Scientist: The target is a prophage protein from Citrobacter rodentium, possibly just one domain of it: MITPKEAEKRTREIVAEYISVCGCENPNHIRQVLIKLISMASHAIVATNGLDQAIYALHATSDHLRKLPPLYELEITEEGHVRIIGVSRH

The starting binder is an antibody Fv: VH: QVQLLESGGKLVKPGGSLRLSCAASGFTVRLSQMIWIRQAPGKGLEWISYISQLEGKTIYADSLMGRFTISRDNAKNSLYLQMNSLRTEDTAVYYCARRNVGVDPEYLTLIVEVHWGQGTLVTVSS VL: DIVMTQSPLSLPVTPGEPASISCRSSQSLVNSDGDTLLEWYLQKPGQSPQLLIYLASNRASGVPDRFSGSGSGTDFTLKISRVEAEDAGVYYCMQTLQPPRTFGGGTKVEIK

The predicted pose of the binder on its target:
Amino acid sequence: MITPKEAEKRTREIVAEYISVCGCENPNHIRQVLIKLISMASHAIVATNGLDQAIYALHATSDHLRKLPPLYELEITEEGHVRIIGVSRH
Amino acid sequence: QVQLLESGGKLVKPGGSLRLSCAASGFTVRLSQMIWIRQAPGKGLEWISYISQLEGKTIYADSLMGRFTISRDNAKNSLYLQMNSLRTEDTAVYYCARRNVGVDPEYLTLIVEVHWGQGTLVTVSS
Amino acid sequence: DIVMTQSPLSLPVTPGEPASISCRSSQSLVNSDGDTLLEWYLQKPGQSPQLLIYLASNRASGVPDRFSGSGSGTDFTLKISRVEAEDAGVYYCMQTLQPPRTFGGGTKVEIK
Repeated sequence: MITPKEAEKRTREIVAEYISVCGCENPNHIRQVLIKLISMASHAIVATNGLDQAIYALHATSDHLRKLPPLYELEITEEGHVRIIGVSRH
Repeated sequence: QVQLLESGGKLVKPGGSLRLSCAASGFTVRLSQMIWIRQAPGKGLEWISYISQLEGKTIYADSLMGRFTISRDNAKNSLYLQMNSLRTEDTAVYYCARRNVGVDPEYLTLIVEVHWGQGTLVTVSS
Repeated sequence: DIVMTQSPLSLPVTPGEPASISCRSSQSLVNSDGDTLLEWYLQKPGQSPQLLIYLASNRASGVPDRFSGSGSGTDFTLKISRVEAEDAGVYYCMQTLQPPRTFGGGTKVEIK
């Protein structure tokens, strides 16, 4: 069985190729076709491991996304206002 | 390597017809946005027509008034422009272009690419 | 059709100095997703055009960081922070919001 690091690399390549064959014209098309990919991968987990395992995997993925650093950071000023203090590029 | 090679440009009399070809390699024409763009001598770029990926929906600039037809042959991986009722105003270099929208496989960041052929000269003159 | 208007028509520039090119559209280029569908192209003498900027502000692959795009709605700017000899050519803006896609009239950048 391949390592998690190798699986991640292969998955990145697969995702990029899938998008390229879908004929996207803008970022919204990329989002739409990736929603299909998420749906089909989840259905595959249902078929191999049951509905509960698919639902668990989706919740775990959602929880992981919540822990990722944002593309920007927020600061609350002494006046109570929200200020954006950074933008991640790449 | 992505390559686009236009051919078929020549001298044609007004009212005549001409078919341009664009041979593509390094990508699949059916999976790409394919575009014809022209440039009259000493002038700017003019978008002419487009054929969508997959379904092959075609769209034309209004200035063409139904005289041009874009098409593709997926088996030959080629794009075509049929030009009818040619006018002196149609004298230009005609470019074939491919537009691709995707992500970088290393970082999954947005990529937009446009590839152009070298162009083929159409001259419409008495 | 969306009309794209560029200025200036010609821009002589001393090497090492900044340059700024303006593009204006007859209607907003922002789509329902909030993306600004404007591109910038450079055509160097004797060459086919090449993409510089997409989505108003994103540099295409291999484009030096001295090129930057900005603007929203109907007014757009391409800036070159320090012009080099290889930057000579004609710059075009193009809208991709709706067909027919349309180019601006071009701005010729000349090195003095």

How does it sit?

Colleague: Structures and outcomes here all come from computer prediction, with nothing measured in a lab. Numbering runs sequentially along each chain; H: and L: mark the antibody's heavy and light chains, and unprefixed residues belong to the target.

The site spans a helix from R12 to V21, a loop from G23 to N26, and the start of the next helix. CDR-H3 stretches across it. H:V103, H:P105 and H:L108 lie on the first helix, the H:E106 backbone hydrogen-bonds to R12, H:V101 covers the loop, and H:L110 meets P27. H:Q53 and H:R99 hydrogen-bond to the loop's backbone. H:L31 rests on V21, H:Q33 rests on E25, and L:D33 hydrogen-bonds to N28.

Scientist: What happens with H:Y50->N + H:Q53->L, both in CDR-H2?

Colleague: Predicted affinity decreases. H:Y50 has no steady target contact, but H:Q53 sits against G23 and E25 and hydrogen-bonds to the G23 backbone, which a leucine side chain cannot do. That may matter, though the variant has no reliable pose and the two changes aren't separated.

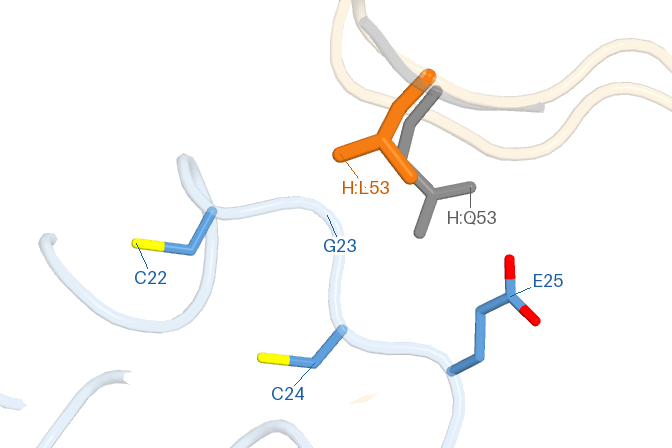
H:Q53->L overlaid on the earlier pose near C22, G23, C24 and E25, with the old side chain gray, the new one orange and target residues blue. Each close-up shows one of several predicted models, with close polar atoms joined by dashes; the text follows the consensus of the predictions, so the two can differ.

Scientist: And H:V101->G + H:T109->S, in CDR-H3?

Colleague: That ranks far lower, and the binder can't be placed with confidence. H:V101 covers C24, E25 and N26, whereas H:T109 makes no consistent contact. Glycine removes that covering side chain and can loosen a loop, a plausible but unisolated cause.

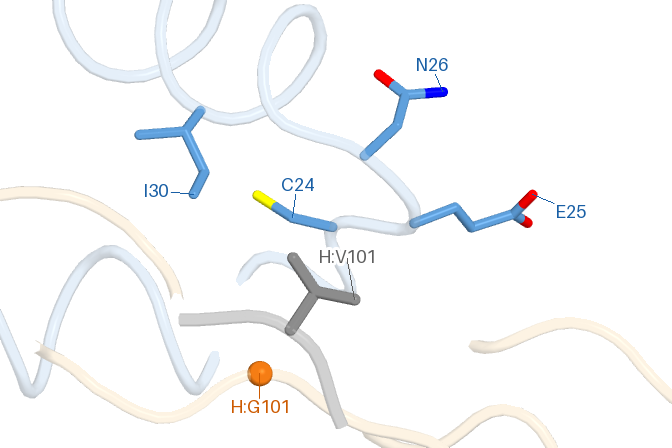
H:V101->G overlaid on the earlier pose, with C24, E25, N26 and I30.

Scientist: What about H:Y107->K alone?

Colleague: It ranks lower, so the starting design remains the reference, our best so far. This CDR-H3 tyrosine has no stable contact to lose, and the variant's pose is uncertain. A positive charge near R12 may be unfavorable, but the contacts can't establish that.

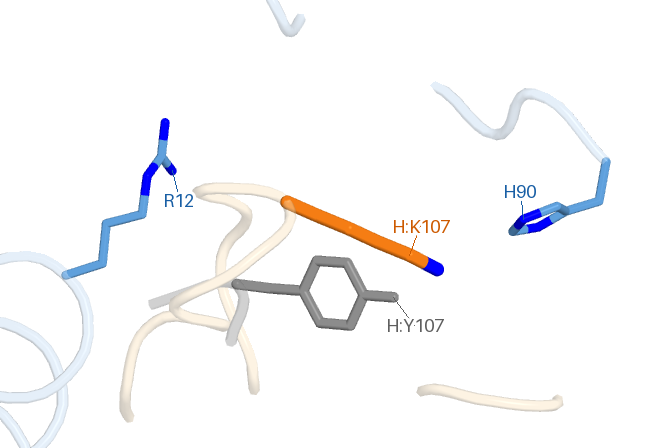
H:Y107->K with target R12 and H90.

Scientist: How does H:V101->F + L:P99->Y fare?

Colleague: Predicted affinity increases greatly, and this becomes the reference. H:F101 keeps valine's contacts with C24, E25 and N26 and extends to P27 and I30, nonpolar partners that suit an aromatic ring. In CDR-L3, where proline had no steady contact, L:Y99 lies against E25 and hydrogen-bonds to it.

The pose also shifts: H:Q33 meets G23 and bonds to the C24 backbone, and L:L55 replaces H:L110 against P27. Both changes add contacts, so the credit belongs to the pair.

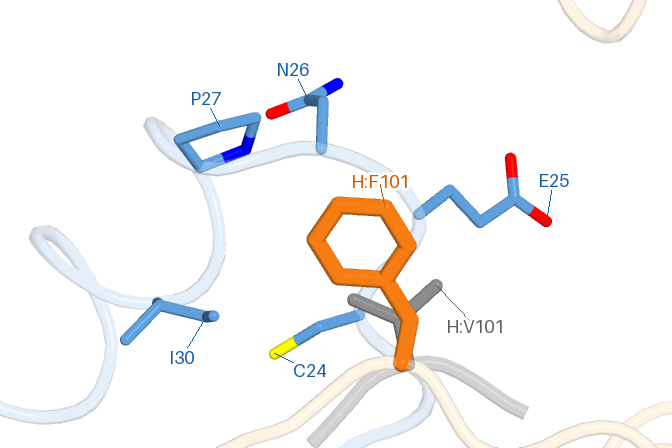
H:V101->F with C24, E25, N26, P27 and I30.

Scientist: From there, what does H:V103->A do?

Colleague: The design ranks lower. Valine fits against A16 and I19 on the helix, while alanine only grazes them. H:L108 picks up A16, but that apparently doesn't make up for the lost hydrophobic packing.

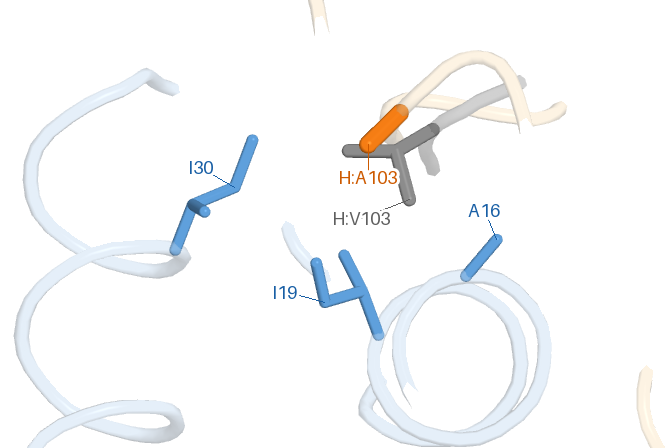
H:V103->A with A16, I19 and I30.

Scientist: And L:R101->K, in CDR-L3?

Colleague: Predicted affinity is essentially unchanged, and the reference keeps arginine. Both residues form a salt bridge with E25, suggesting that either long, positive side chain can serve.

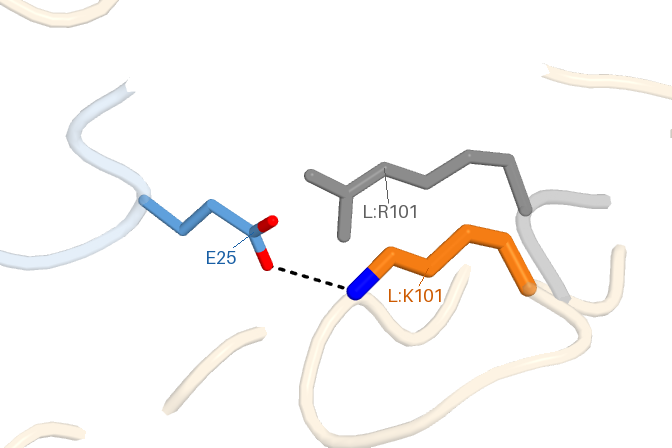
L:R101->K with E25.

Scientist: What comes of H:Q33->M + H:Y107->D?

Colleague: It ranks higher and becomes the reference. In CDR-H1, methionine gives up glutamine's G23 contact and its hydrogen bond to the C24 backbone, and leans on E25 instead. H:D107, like the tyrosine, only brushes R12. Two hydrogen bonds appear elsewhere, from H:Q53 to the S20 backbone and from the H:P105 backbone to R12. A negative charge may suit the neighborhood of R12, but this trial can't apportion the gain.

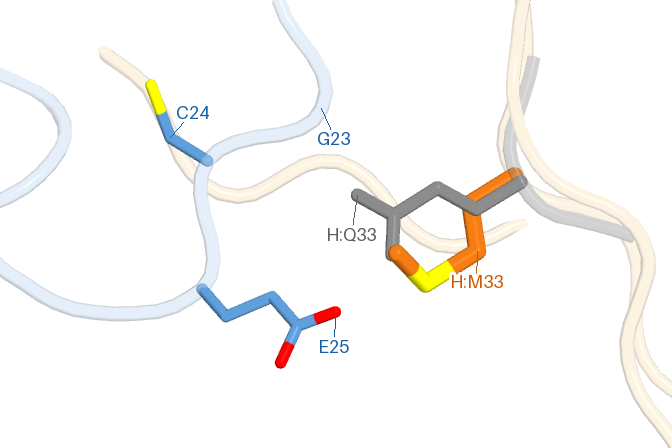
H:Q33->M with G23, C24 and E25.

Scientist: How about H:Y50->R?

Colleague: Predicted affinity increases, so the arginine is carried forward. The contacts don't explain why: both side chains hardly reach E25, and H:M33 loses its contact there. Longer-range attraction between arginine and that glutamate is one possibility.

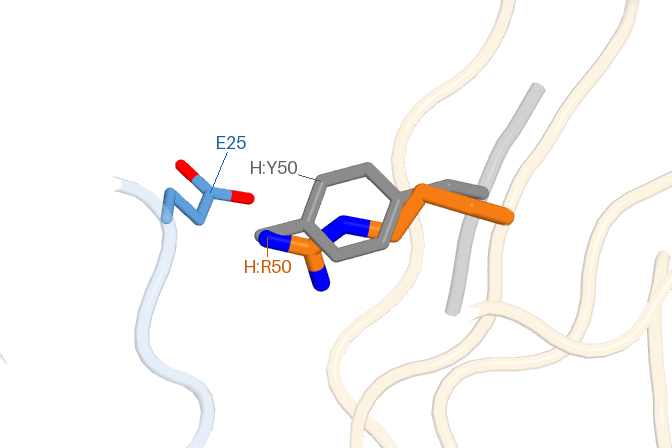
H:Y50->R with E25.

Scientist: What does H:D107->L give?

Colleague: A decrease in predicted affinity. Leucine skims R12 just as aspartate does, but nearby H:P105 loses both its backbone hydrogen bond to R12 and its contact with E13. I infer that aspartate helps seat this stretch of CDR-H3, perhaps through its charge, which would also fit the earlier lysine result.

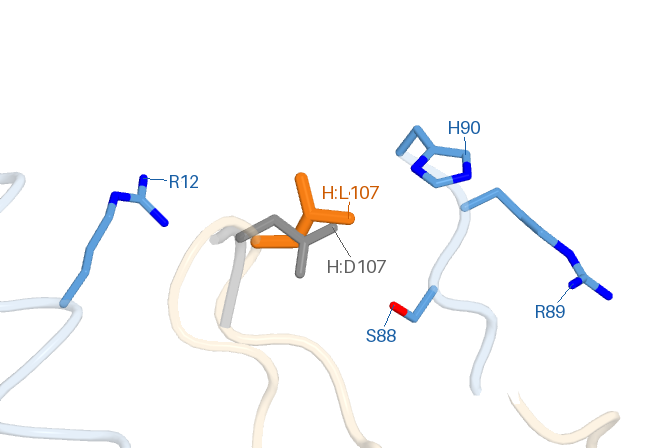
H:D107->L with target R12, S88, R89 and H90, the old binder overlaid on the new pose.

Scientist: And H:S52->Q + L:D35->E?

Colleague: The ranking holds about level, and neither change is kept. H:Q52 just reaches G23, where serine had no steady contact. In CDR-L1, the longer L:E35 keeps aspartate's P27 contact, adds N26 and hydrogen-bonds to the N28 backbone. H:M33 also regains E25, yet these additions bring no clear benefit.

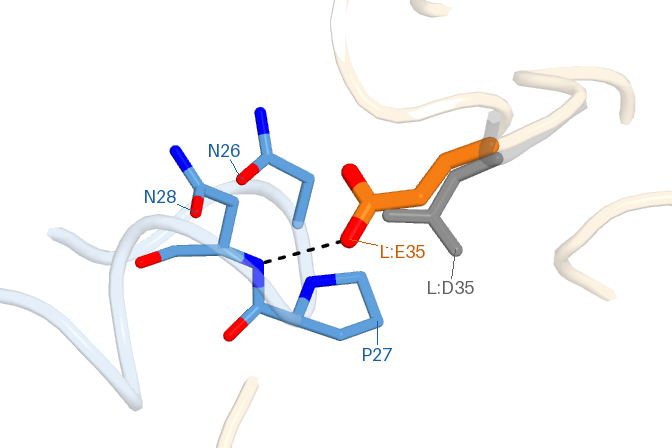
L:D35->E with N26, P27 and N28, the old binder overlaid on the new pose.

Scientist: What about H:V103->I + L:D33->N?

Colleague: This pair ranks lower. Isoleucine contacts A16 and I19 as valine does, while L:N33 stays against N28 but loses the hydrogen bond. The pose shifts, taking H:L108 off V15 and bringing H:M33 onto E25, H:P105 onto R12 and L:L37 onto N26. The extra bulk, the lost bond or both could be responsible.

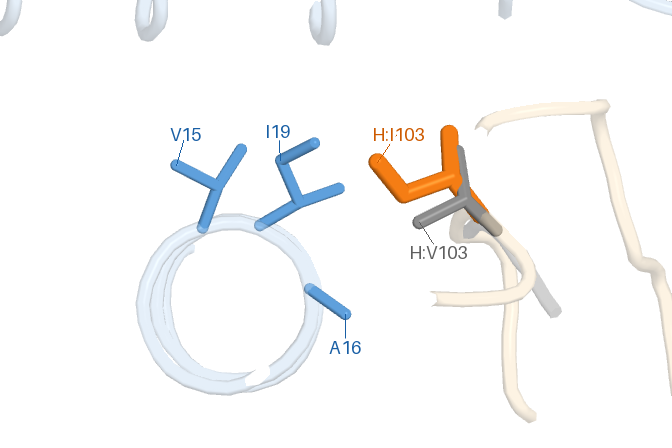
H:V103->I with V15, A16 and I19, the old binder overlaid on the new pose.

Scientist: And H:S52->Q by itself?

Colleague: Predicted affinity barely moves, so serine stays. Glutamine again makes only glancing contact with G23, which suggests this position is peripheral.

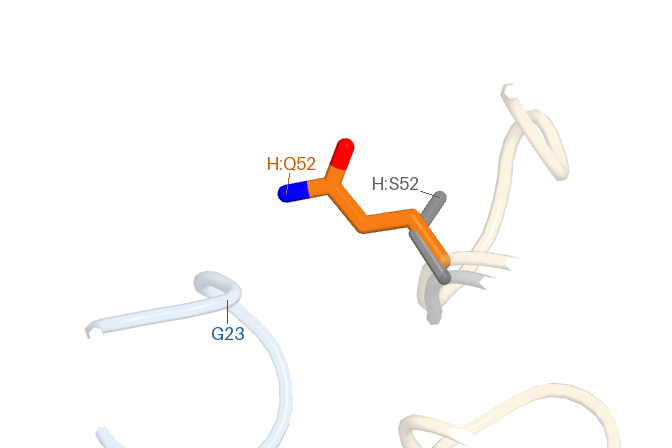
H:S52->Q with G23.

Scientist: How does H:L31->N + L:D35->E turn out?

Colleague: It ranks about the same and isn't adopted. Asparagine rests on V21 as leucine does, so that CDR-H1 contact seems to tolerate a polar residue. L:E35 again adds N26 and the N28 backbone bond, while H:N100 loses a hydrogen bond to S20. Gains and losses may offset each other.

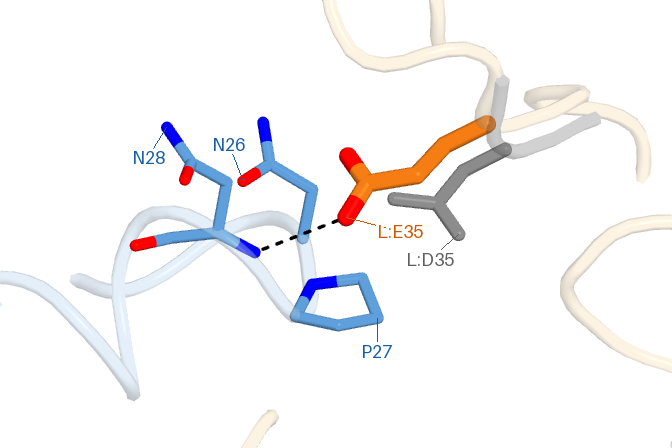
L:D35->E with N26, P27 and N28.

Scientist: What happens with H:G102->F + L:L55->V?

Colleague: Predicted affinity decreases sharply. H:G102 sits lightly against I19 and I30, whereas phenylalanine lies on S20. In CDR-L2, the shorter L:V55 still meets P27. H:N100 loses its S20 bond and H:L108 loses V15. New salt bridges, H:R50 to E25 and L:D33 to R31, don't rescue the design, nor does H:M33 returning to E25. The ring may disturb how CDR-H3 lies on the helix, though the light-chain change could contribute.

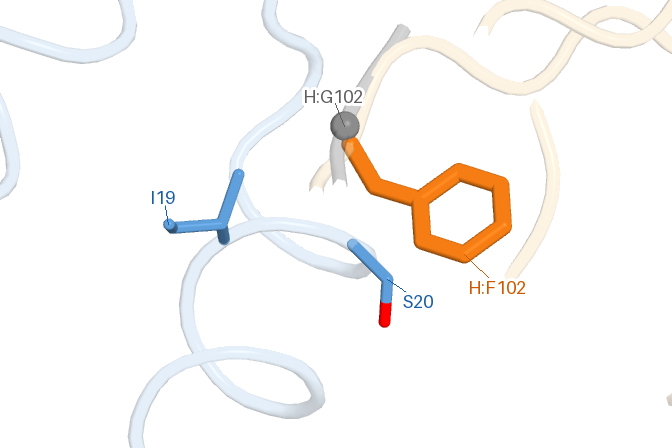
H:G102->F with I19 and S20, the old binder overlaid on the new pose.

Scientist: And H:I111->E + L:D35->E?

Colleague: There is no real change in rank, so the reference stands. Neither H:I111 nor H:E111 engages the target steadily. L:E35 keeps P27 and bonds to the N28 backbone, a bond that comes without a net gain in all three pairings.

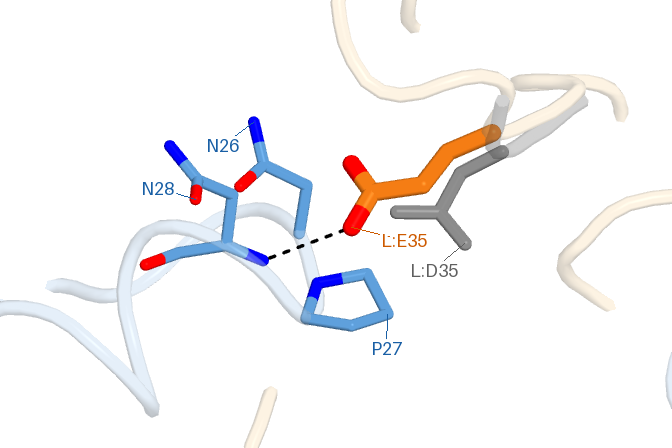
L:D35->E with N26, P27 and N28, the old binder overlaid on the new pose.

Scientist: Which design is best overall?

Colleague: The one carrying H:Q33->M + H:Y50->R + H:V101->F + H:Y107->D + L:P99->Y. It ranks far higher than the start, and its interface is predicted with confidence.

Its sequence is: VH: QVQLLESGGKLVKPGGSLRLSCAASGFTVRLSMMIWIRQAPGKGLEWISRISQLEGKTIYADSLMGRFTISRDNAKNSLYLQMNSLRTEDTAVYYCARRNFGVDPEDLTLIVEVHWGQGTLVTVSS VL: DIVMTQSPLSLPVTPGEPASISCRSSQSLVNSDGDTLLEWYLQKPGQSPQLLIYLASNRASGVPDRFSGSGSGTDFTLKISRVEAEDAGVYYCMQTLQYPRTFGGGTKVEIK

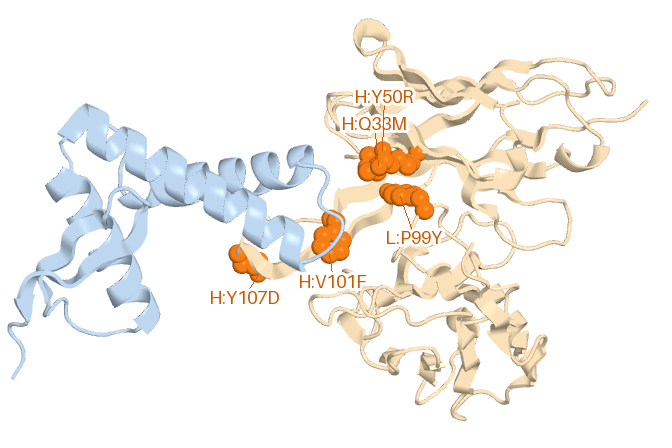
The whole final complex, with the target pale blue, the binder pale orange and side chains that differ from the start shown as orange spheres.

Scientist: So what does this target want from a binder?

Colleague: The predictions favor a firm hold on the target's loop together with a close fit along its first helix. At the loop, that means aromatic H:F101 spreading from C24 to P27 and I30, paired with L:Y99 hydrogen-bonding to E25. Arginine or lysine at L:101 supplies a salt bridge to E25, and arginine beats tyrosine at H:50. Just beyond, L:D35 and L:L55 flank P27, and L:D33 bonds to N28.

Along the helix, they favor a medium-sized hydrophobic residue, H:V103, on A16 and I19, with H:L108 on R12 and V15. H:Q53 and H:N100 hydrogen-bond to S20, the H:P105 and H:E106 backbones bond to R12, and acidic H:D107 sits nearby.

They argue against alanine at H:103 and lysine or leucine at H:107. Glycine at H:101, leucine at H:53, a bulky ring at H:102, isoleucine at H:103 and asparagine at L:33 are also suspect, though each appears only alongside another change. Extra contacts from H:52 or L:35 offer no clear predicted gain, and even new salt bridges may not compensate when CDR-H3 loses part of its grip on the helix.